# Minibinder design against a Flammeovirga cystatin domain-containing protein

A glutamine, set on a strand between a pair of valines and a glycine, marked the binding site on the cystatin domain-containing protein from Flammeovirga. All structures and binding outcomes here were computed, and none came from an assay.

Target: MLFSCDNSNKDTSKNQMEKQVPLVGGWSDSSITPEVKEAVNFIISTMDKPASLKEIISAKSQVVQGMNYEVIFSLEDNSVWTGKVYRDLKGNFTLSKPIEKKVD

Starting binder: SEREIERVFREFIRDLERVEREYDEEGAEYFRNLLRFLRELLELRRYRELNAEGMLEDALEVAESDRQRRDAERVFRKFIRARRRALAQ

Here is the predicted structure of the unmutated complex.
């Protein structure tokens, strides 16, 4: 299983032109496909209280043997959340890490 | 060429759809889940990122019957051969 996504960072040089470039086997921006919607619905289903989705703000995915998704979305209470999930070839979702509420 | 690689990928999807139709609802779910993944790759135009041999190994591992394994192996191996030819051109 390929759930390696860390926030540890690259070196400090600010002189390079920083561009988002896809790496081979890396994360790419994704449109809001039915599968992305399912990933967000899965994340919401893991929450302690029922919640209603307001908007999917962005999605990224990584092709593995299955698909990894990283999504940012808002709920109807205007809270903003991030989540990372894996969908296997059976269509089962697993959280790759605990869901995170963005702090204002 | 890009068009040939895409055509081979679309044929793979069609072959799996044909196999899916030969199963009852429960047995077909296995192929339906594979197809949903492949259709997402096609929609995103990311079918070149697919590790076809690795996907076959995992598809065989998650299959629930010998019939599913045989049908999947036949369709995947046809695809893998066609893809190798398309990439070699």
């Amino acid at each position: 299983m390929l759930f390696s996504c860390d926030n540890s960072n690259k070196d400090t040089s600010k002189n390079q032109m920083e561009k988002q470039v896809p790496l081979v086997g890396g994360w790419s921006d994704s449109s809001i496909t039915p599968e992305v919607k399912e990933a967000v619905n899965f994340i919401i289903s893991t929450m302690d209280k029922p919640a209603s989705l307001k908007e999917i703000i962005s999605a990224k995915s990584q092709v593995v043997q299955g698909m990894n998704y990283e999504v940012i979305f808002s709920l109807e209470d205007n809270s903003v959340w991030t989540g990372k999930v894996y969908r296997d070839l059976k269509g089962n979702f697993t959280l790759s890490k605990p869901i995170e509420k963005k702090v204002d | 060429s890009e068009r040939e690689i895409e055509r081979v990928f679309r044929e793979f999807i069609r072959d799996l759809e044909r196999v899916e139709r030969e199963y009852d609802e429960e047995g077909a779910e296995y192929f339906r889940n594979l197809l949903r993944f492949l259709r997402e790759l096609l929609e995103l135009r990311r079918y070149r990122e697919l590790n076809a041999e690795g996907m076959l190994e995992d598809a065989l591992e998650v299959a629930e019957s010998d019939r599913q394994r045989r049908d999947a192996e036949r369709v995947f191996r046809k695809f893998i051969r066609a893809r190798r030819r398309a990439l070699a051109q």

That glutamine, target Q65, met the binder's third helix. The binder's second helix reached target T33, Y69 and L89, and the loop between these helices lay against target S61 and V63. Each round edited the parent, the best design up to that point, and was compared with it.

Round 1. R46→T, in the binder's loop, was predicted to bind far more weakly. The arginine had hydrogen-bonded to the backbone and side chain of target S61, whereas the variant could not be placed reliably on the target. Threonine was probably too short to supply those bonds. R46 stayed.

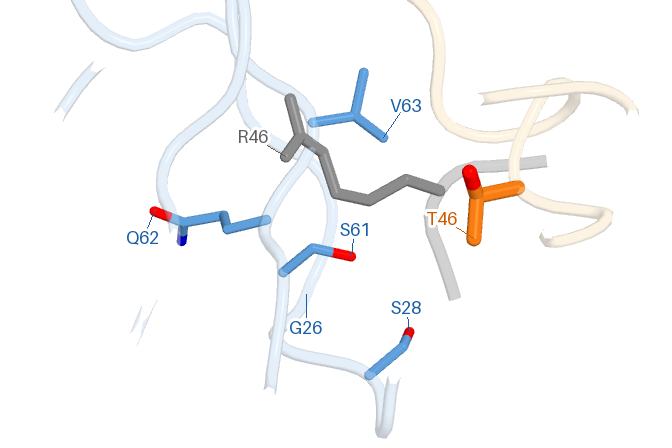
R46→T near target S61 and V63, with the old side chain gray, the new one orange and target residues blue. Throughout, dashed lines are the polar contacts of just the one model drawn; only those that persist from model to model count as bonds in the text.

Round 2. F37→R/E49→L, in the second helix and the loop, underperformed by a wide margin in silico and was dropped. Binder F37 had rested on target G66, M67 and L89, and E49 on target V63. No dependable binding mode emerged afterward. A charge on that largely nonpolar patch may have been costly, but the effects of the edits could not be separated.

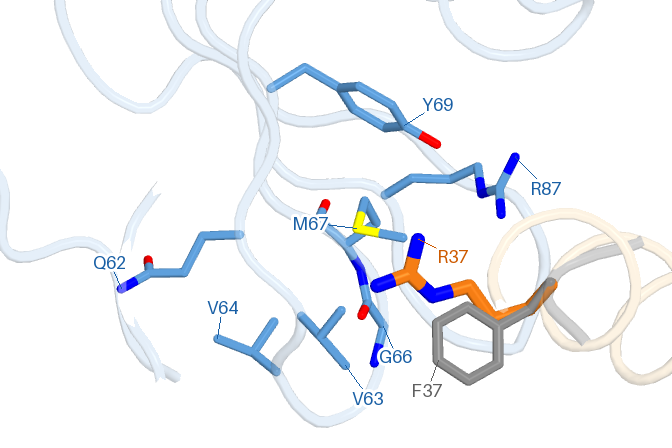
F37→R laid onto the parent's pose, near target G66, M67 and R87.

Round 3. E43→T/V62→E, in the second and third helices, was expected to reduce affinity sharply. Binder E43 had sat near the like charge of target E35, and V62 had touched target K90. Removing a repulsion and offering lysine an acid looked favorable chemically, yet the variant's placement was uncertain, and the contacts did not explain the loss. Neither edit was kept.

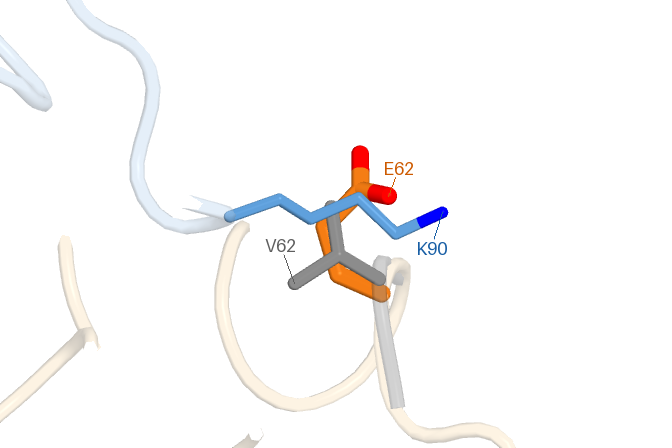
V62→E laid onto the parent's pose, beside target K90.

Round 4. F37→L/G54→A, again in the second and third helices, left predicted affinity about unchanged. The smaller leucine still covered target G66 and M67 but no longer reached L89. Alanine leaned on target Q65, to which the glycine backbone had hydrogen-bonded. The edits may each have been neutral or may have offset one another, and the parent stood.

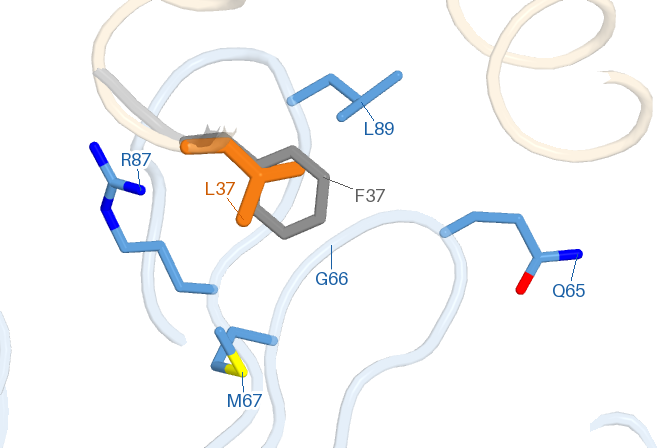
F37→L near target G66, M67 and L89, with the parent laid onto the new pose.

Round 5. L50→M, in the loop, was predicted to bind more tightly. The leucine had made no consistent contact with the target, and methionine only grazed target V63. So light a touch hardly explained the gain, although a flexible, unbranched side chain may have helped the loop settle. M50 was carried forward.

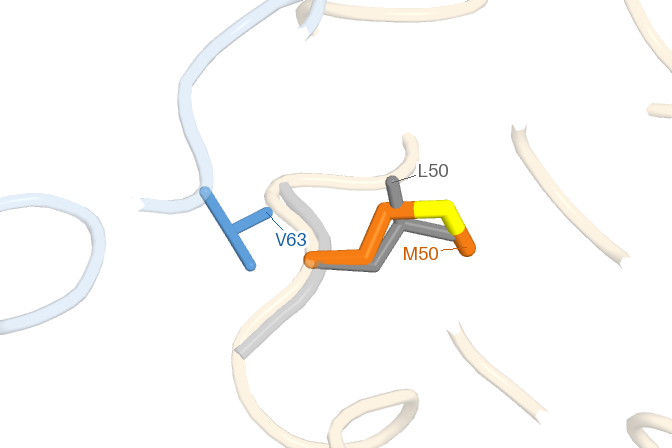
L50→M beside target V63, with the parent laid onto the new pose.

Round 6. F37→Y, in the second helix, performed on a par with the parent in silico. The ring stayed against target G66 and L89 and lost M67, while the new hydroxyl hydrogen-bonded to the backbone of target V64 and G66. Those bonds may only have repaid the cost of taking a polar group out of water. The parent kept F37.

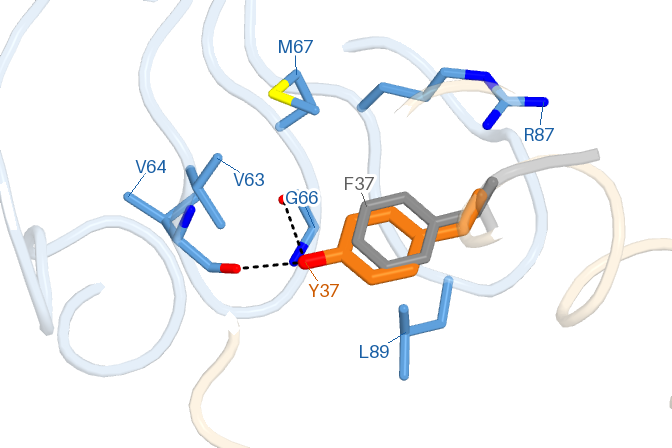
F37→Y among target V64, G66, M67 and L89.

Round 7. L44→S, in the second helix, was expected to reduce affinity greatly. In the parent, the leucine lay against target T33; with serine, no trustworthy arrangement of the complex was found. A small polar side chain presumably could not replace the nonpolar cover that leucine gave the threonine. The edit was discarded.

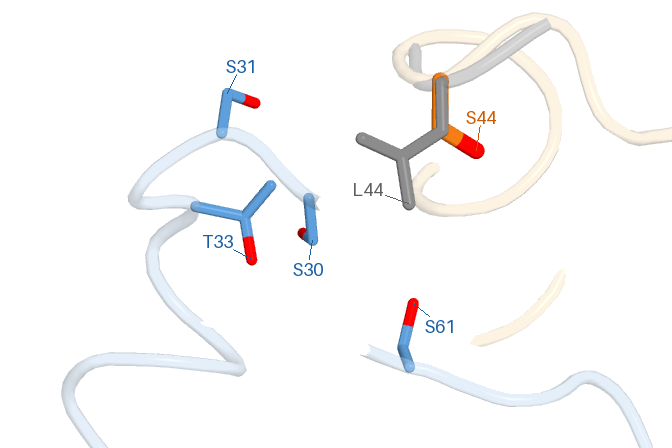
L44→S laid onto the parent's pose, near target S30 and T33.

Round 8. With R46→L in the loop, the binder was predicted to bind much more weakly. In this parent, the arginine hydrogen-bonded to the backbone of target G26 and S61 and to the S61 side chain, and also lay along target V63. The variant had no well-defined position. Leucine's side chain cannot donate hydrogen bonds, and together with the threonine result this suggested a need for both reach and polar donors. R46 was retained.

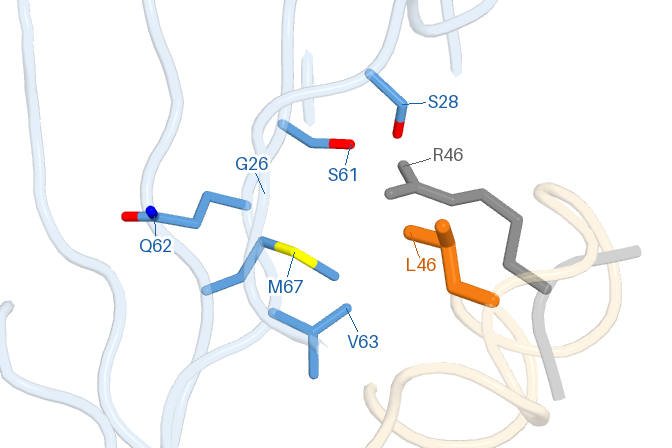
R46→L near target G26, S61 and V63.

Round 9. L44→F/E49→L, in the second helix and the loop, underperformed heavily in silico and was set aside. The original residues had contacted target T33 and V63, respectively, and the new complex was too uncertain to interpret. E49→L had also been part of the large loss in round 2, but it was never tested alone, and the bulkier ring at binder position 44 could equally have been responsible here.

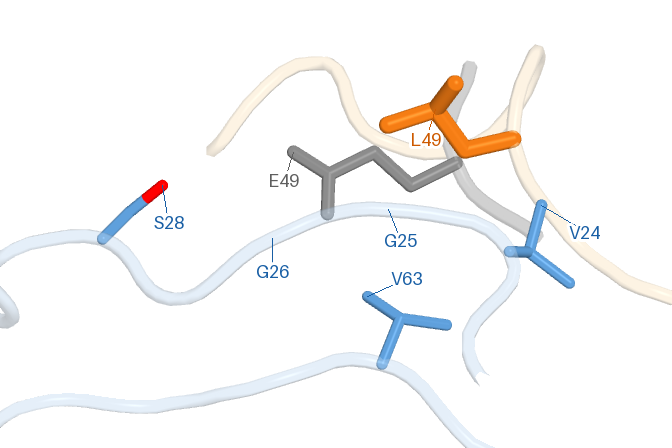
E49→L near target V24, G26 and V63.

Round 10. F37→Y/V62→I, in the second and third helices, was expected to enhance affinity, and both edits entered the parent. Tyrosine again traded contact with target M67 for hydrogen bonds to the V64 and G66 backbone. Isoleucine kept valine's contact with target K90 and extended to L89. Elsewhere, binder L44 picked up target S30, while binder D58 stopped resting against target Q65. Because tyrosine alone had been neutral in round 6, the gain pointed to isoleucine's added nonpolar reach, though it may have required Y37 as well.

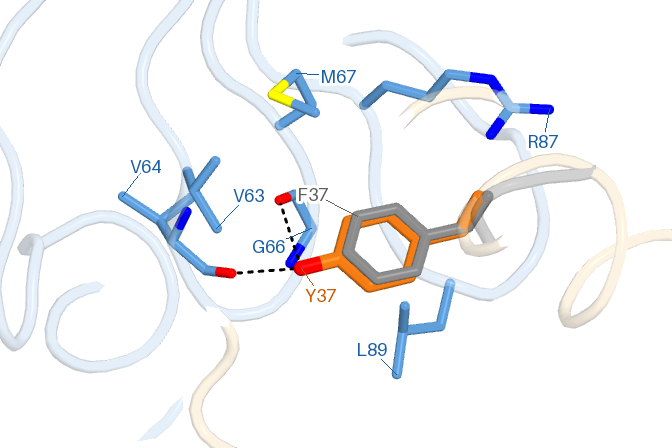
F37→Y beside target V64, G66 and L89.

Round 11. G54→A, in the third helix, made no appreciable difference to predicted binding. Glycine had only brushed target Q65, while alanine sat against it, as binder D58 now did again. Binder E43, however, came near the like charge of target E35. There seemed to be room for a methyl group but no net benefit from it, so G54 remained.

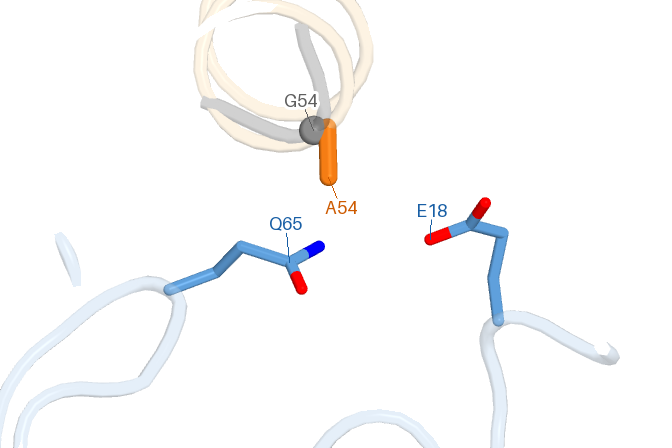
G54→A near target E18 and Q65, with the parent laid onto the new pose.

Round 12. D58→I, in the third helix, was predicted to bind more weakly. Aspartate had formed a salt bridge with target K19 and a hydrogen bond with Q65, besides touching K19 and L89. Isoleucine lay against target Q65 and L89 but made neither polar interaction. Nonpolar contact apparently could not make up for the carboxylate, and D58 was kept.

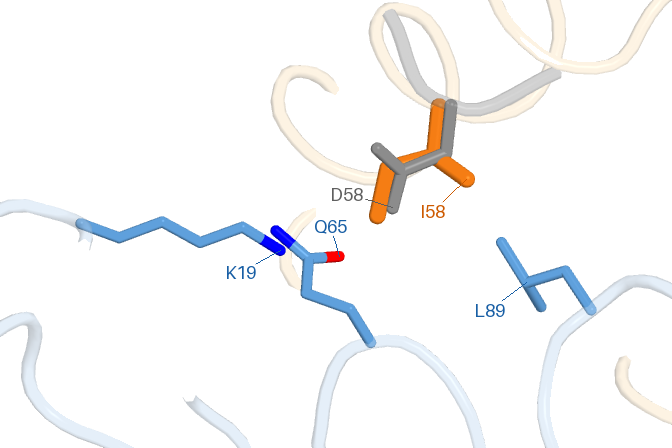
D58→I among target K19, Q65 and L89.

Round 13. L44→V, in the second helix, underperformed severely in silico and was not adopted. Leucine had sat against target S30 and T33, which the shorter valine scarcely reached. Binder E40, a helical turn away, also lost its hydrogen bond and packing with T33. Shortening this side chain appeared to loosen the neighboring interface, and valine's lower preference for helices may have added to the cost.

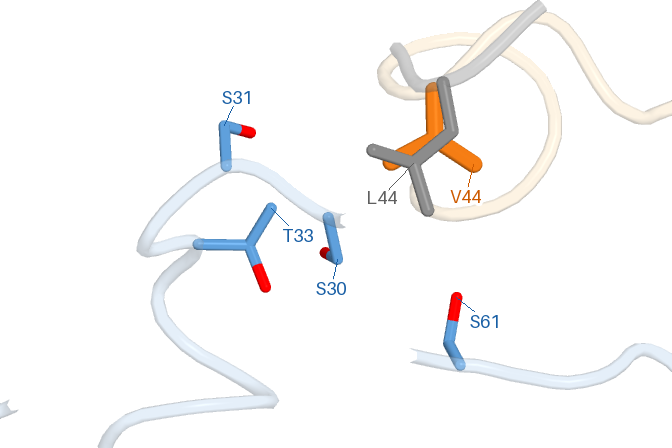
L44→V facing target S30 and T33.

Round 14. The loop edit N51→L was expected to reduce affinity. Asparagine and leucine both contacted target L23, so the local contact did not account for the result. Nearby, binder R46 lost a hydrogen bond to target S28, which hinted that asparagine helped hold the loop in a shape that positioned the arginine. N51 stayed in the parent.

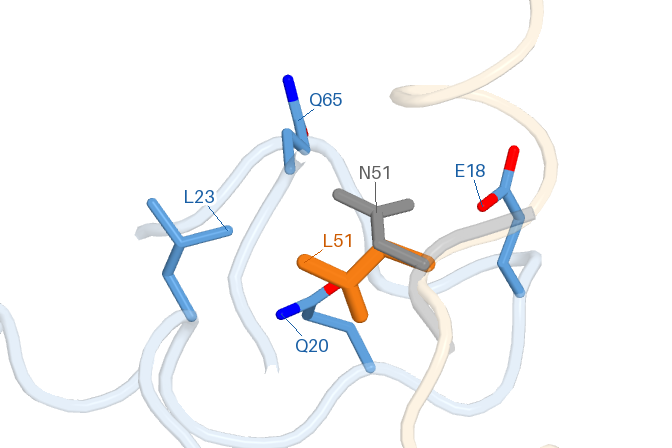
N51→L near target Q20 and L23, with the parent laid onto the new pose.

Round 15. With L44→Y in the second helix, the design was predicted to bind more weakly. Tyrosine kept contact with target T33 but not S30. Binder E40 gained a salt bridge with target R87 while losing its hydrogen bond to T33 and its packing against T33 and Y69, and binder D58 regained packing against target Q65. The large ring probably shifted the helix enough to disturb E40. The edit was rejected.

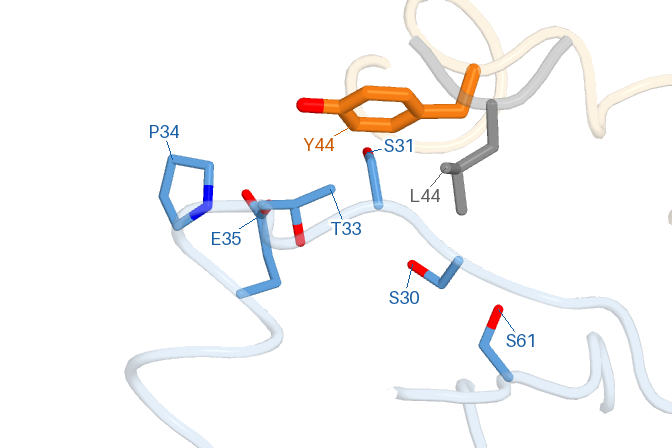
L44→Y near target S30, T33 and E35.

Round 16. M55→V, in the third helix, outperformed the parent in silico and was kept. Methionine had touched only target L89, whereas valine met both L89 and Q65, and binder D58 settled against Q65 too. The compact, branched side chain may have let the helix sit closer to the glutamine.

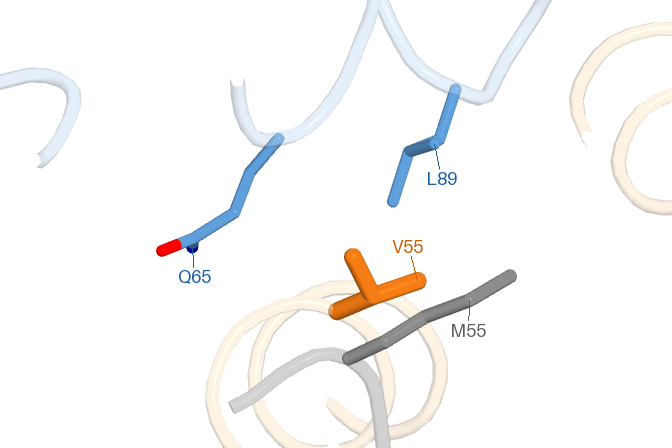
M55→V beside target Q65 and L89.

The design from round 16 was the best overall. It carried F37→Y/L50→M/M55→V/V62→I and was predicted to bind far more tightly than the starting binder, with a confidently modelled interface.

Final binder: SEREIERVFREFIRDLERVEREYDEEGAEYFRNLLRYLRELLELRRYREMNAEGVLEDALEIAESDRQRRDAERVFRKFIRARRRALAQ

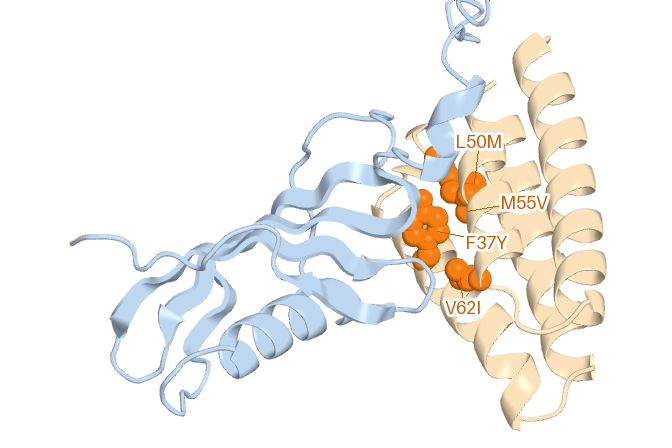
The final complex, with the target pale blue, the binder pale orange and side chains that differ from the start as orange spheres.

At the polar parts of the site, the predictions favored a long hydrogen-bond donor, binder R46, for target G26 and S61, and a carboxylate, binder D58, for target Q65. Binder E40 bonded to target T33 and Y69, and binder R36 paired with target E35 and E38, though neither was edited. For packing, the predictions favored leucine at binder position 44 against target T33, and the branched nonpolar V55 and I62 around target Q65, L89 and K90. Binder position 37 accepted phenylalanine or tyrosine over target G66 and L89, position 54 accepted glycine or alanine, and the loop did best with M50 and N51. The changes to avoid, on these predictions, were shorter side chains at binder position 46, smaller or aromatic ones at 44, and nonpolar replacements at 51 and 58.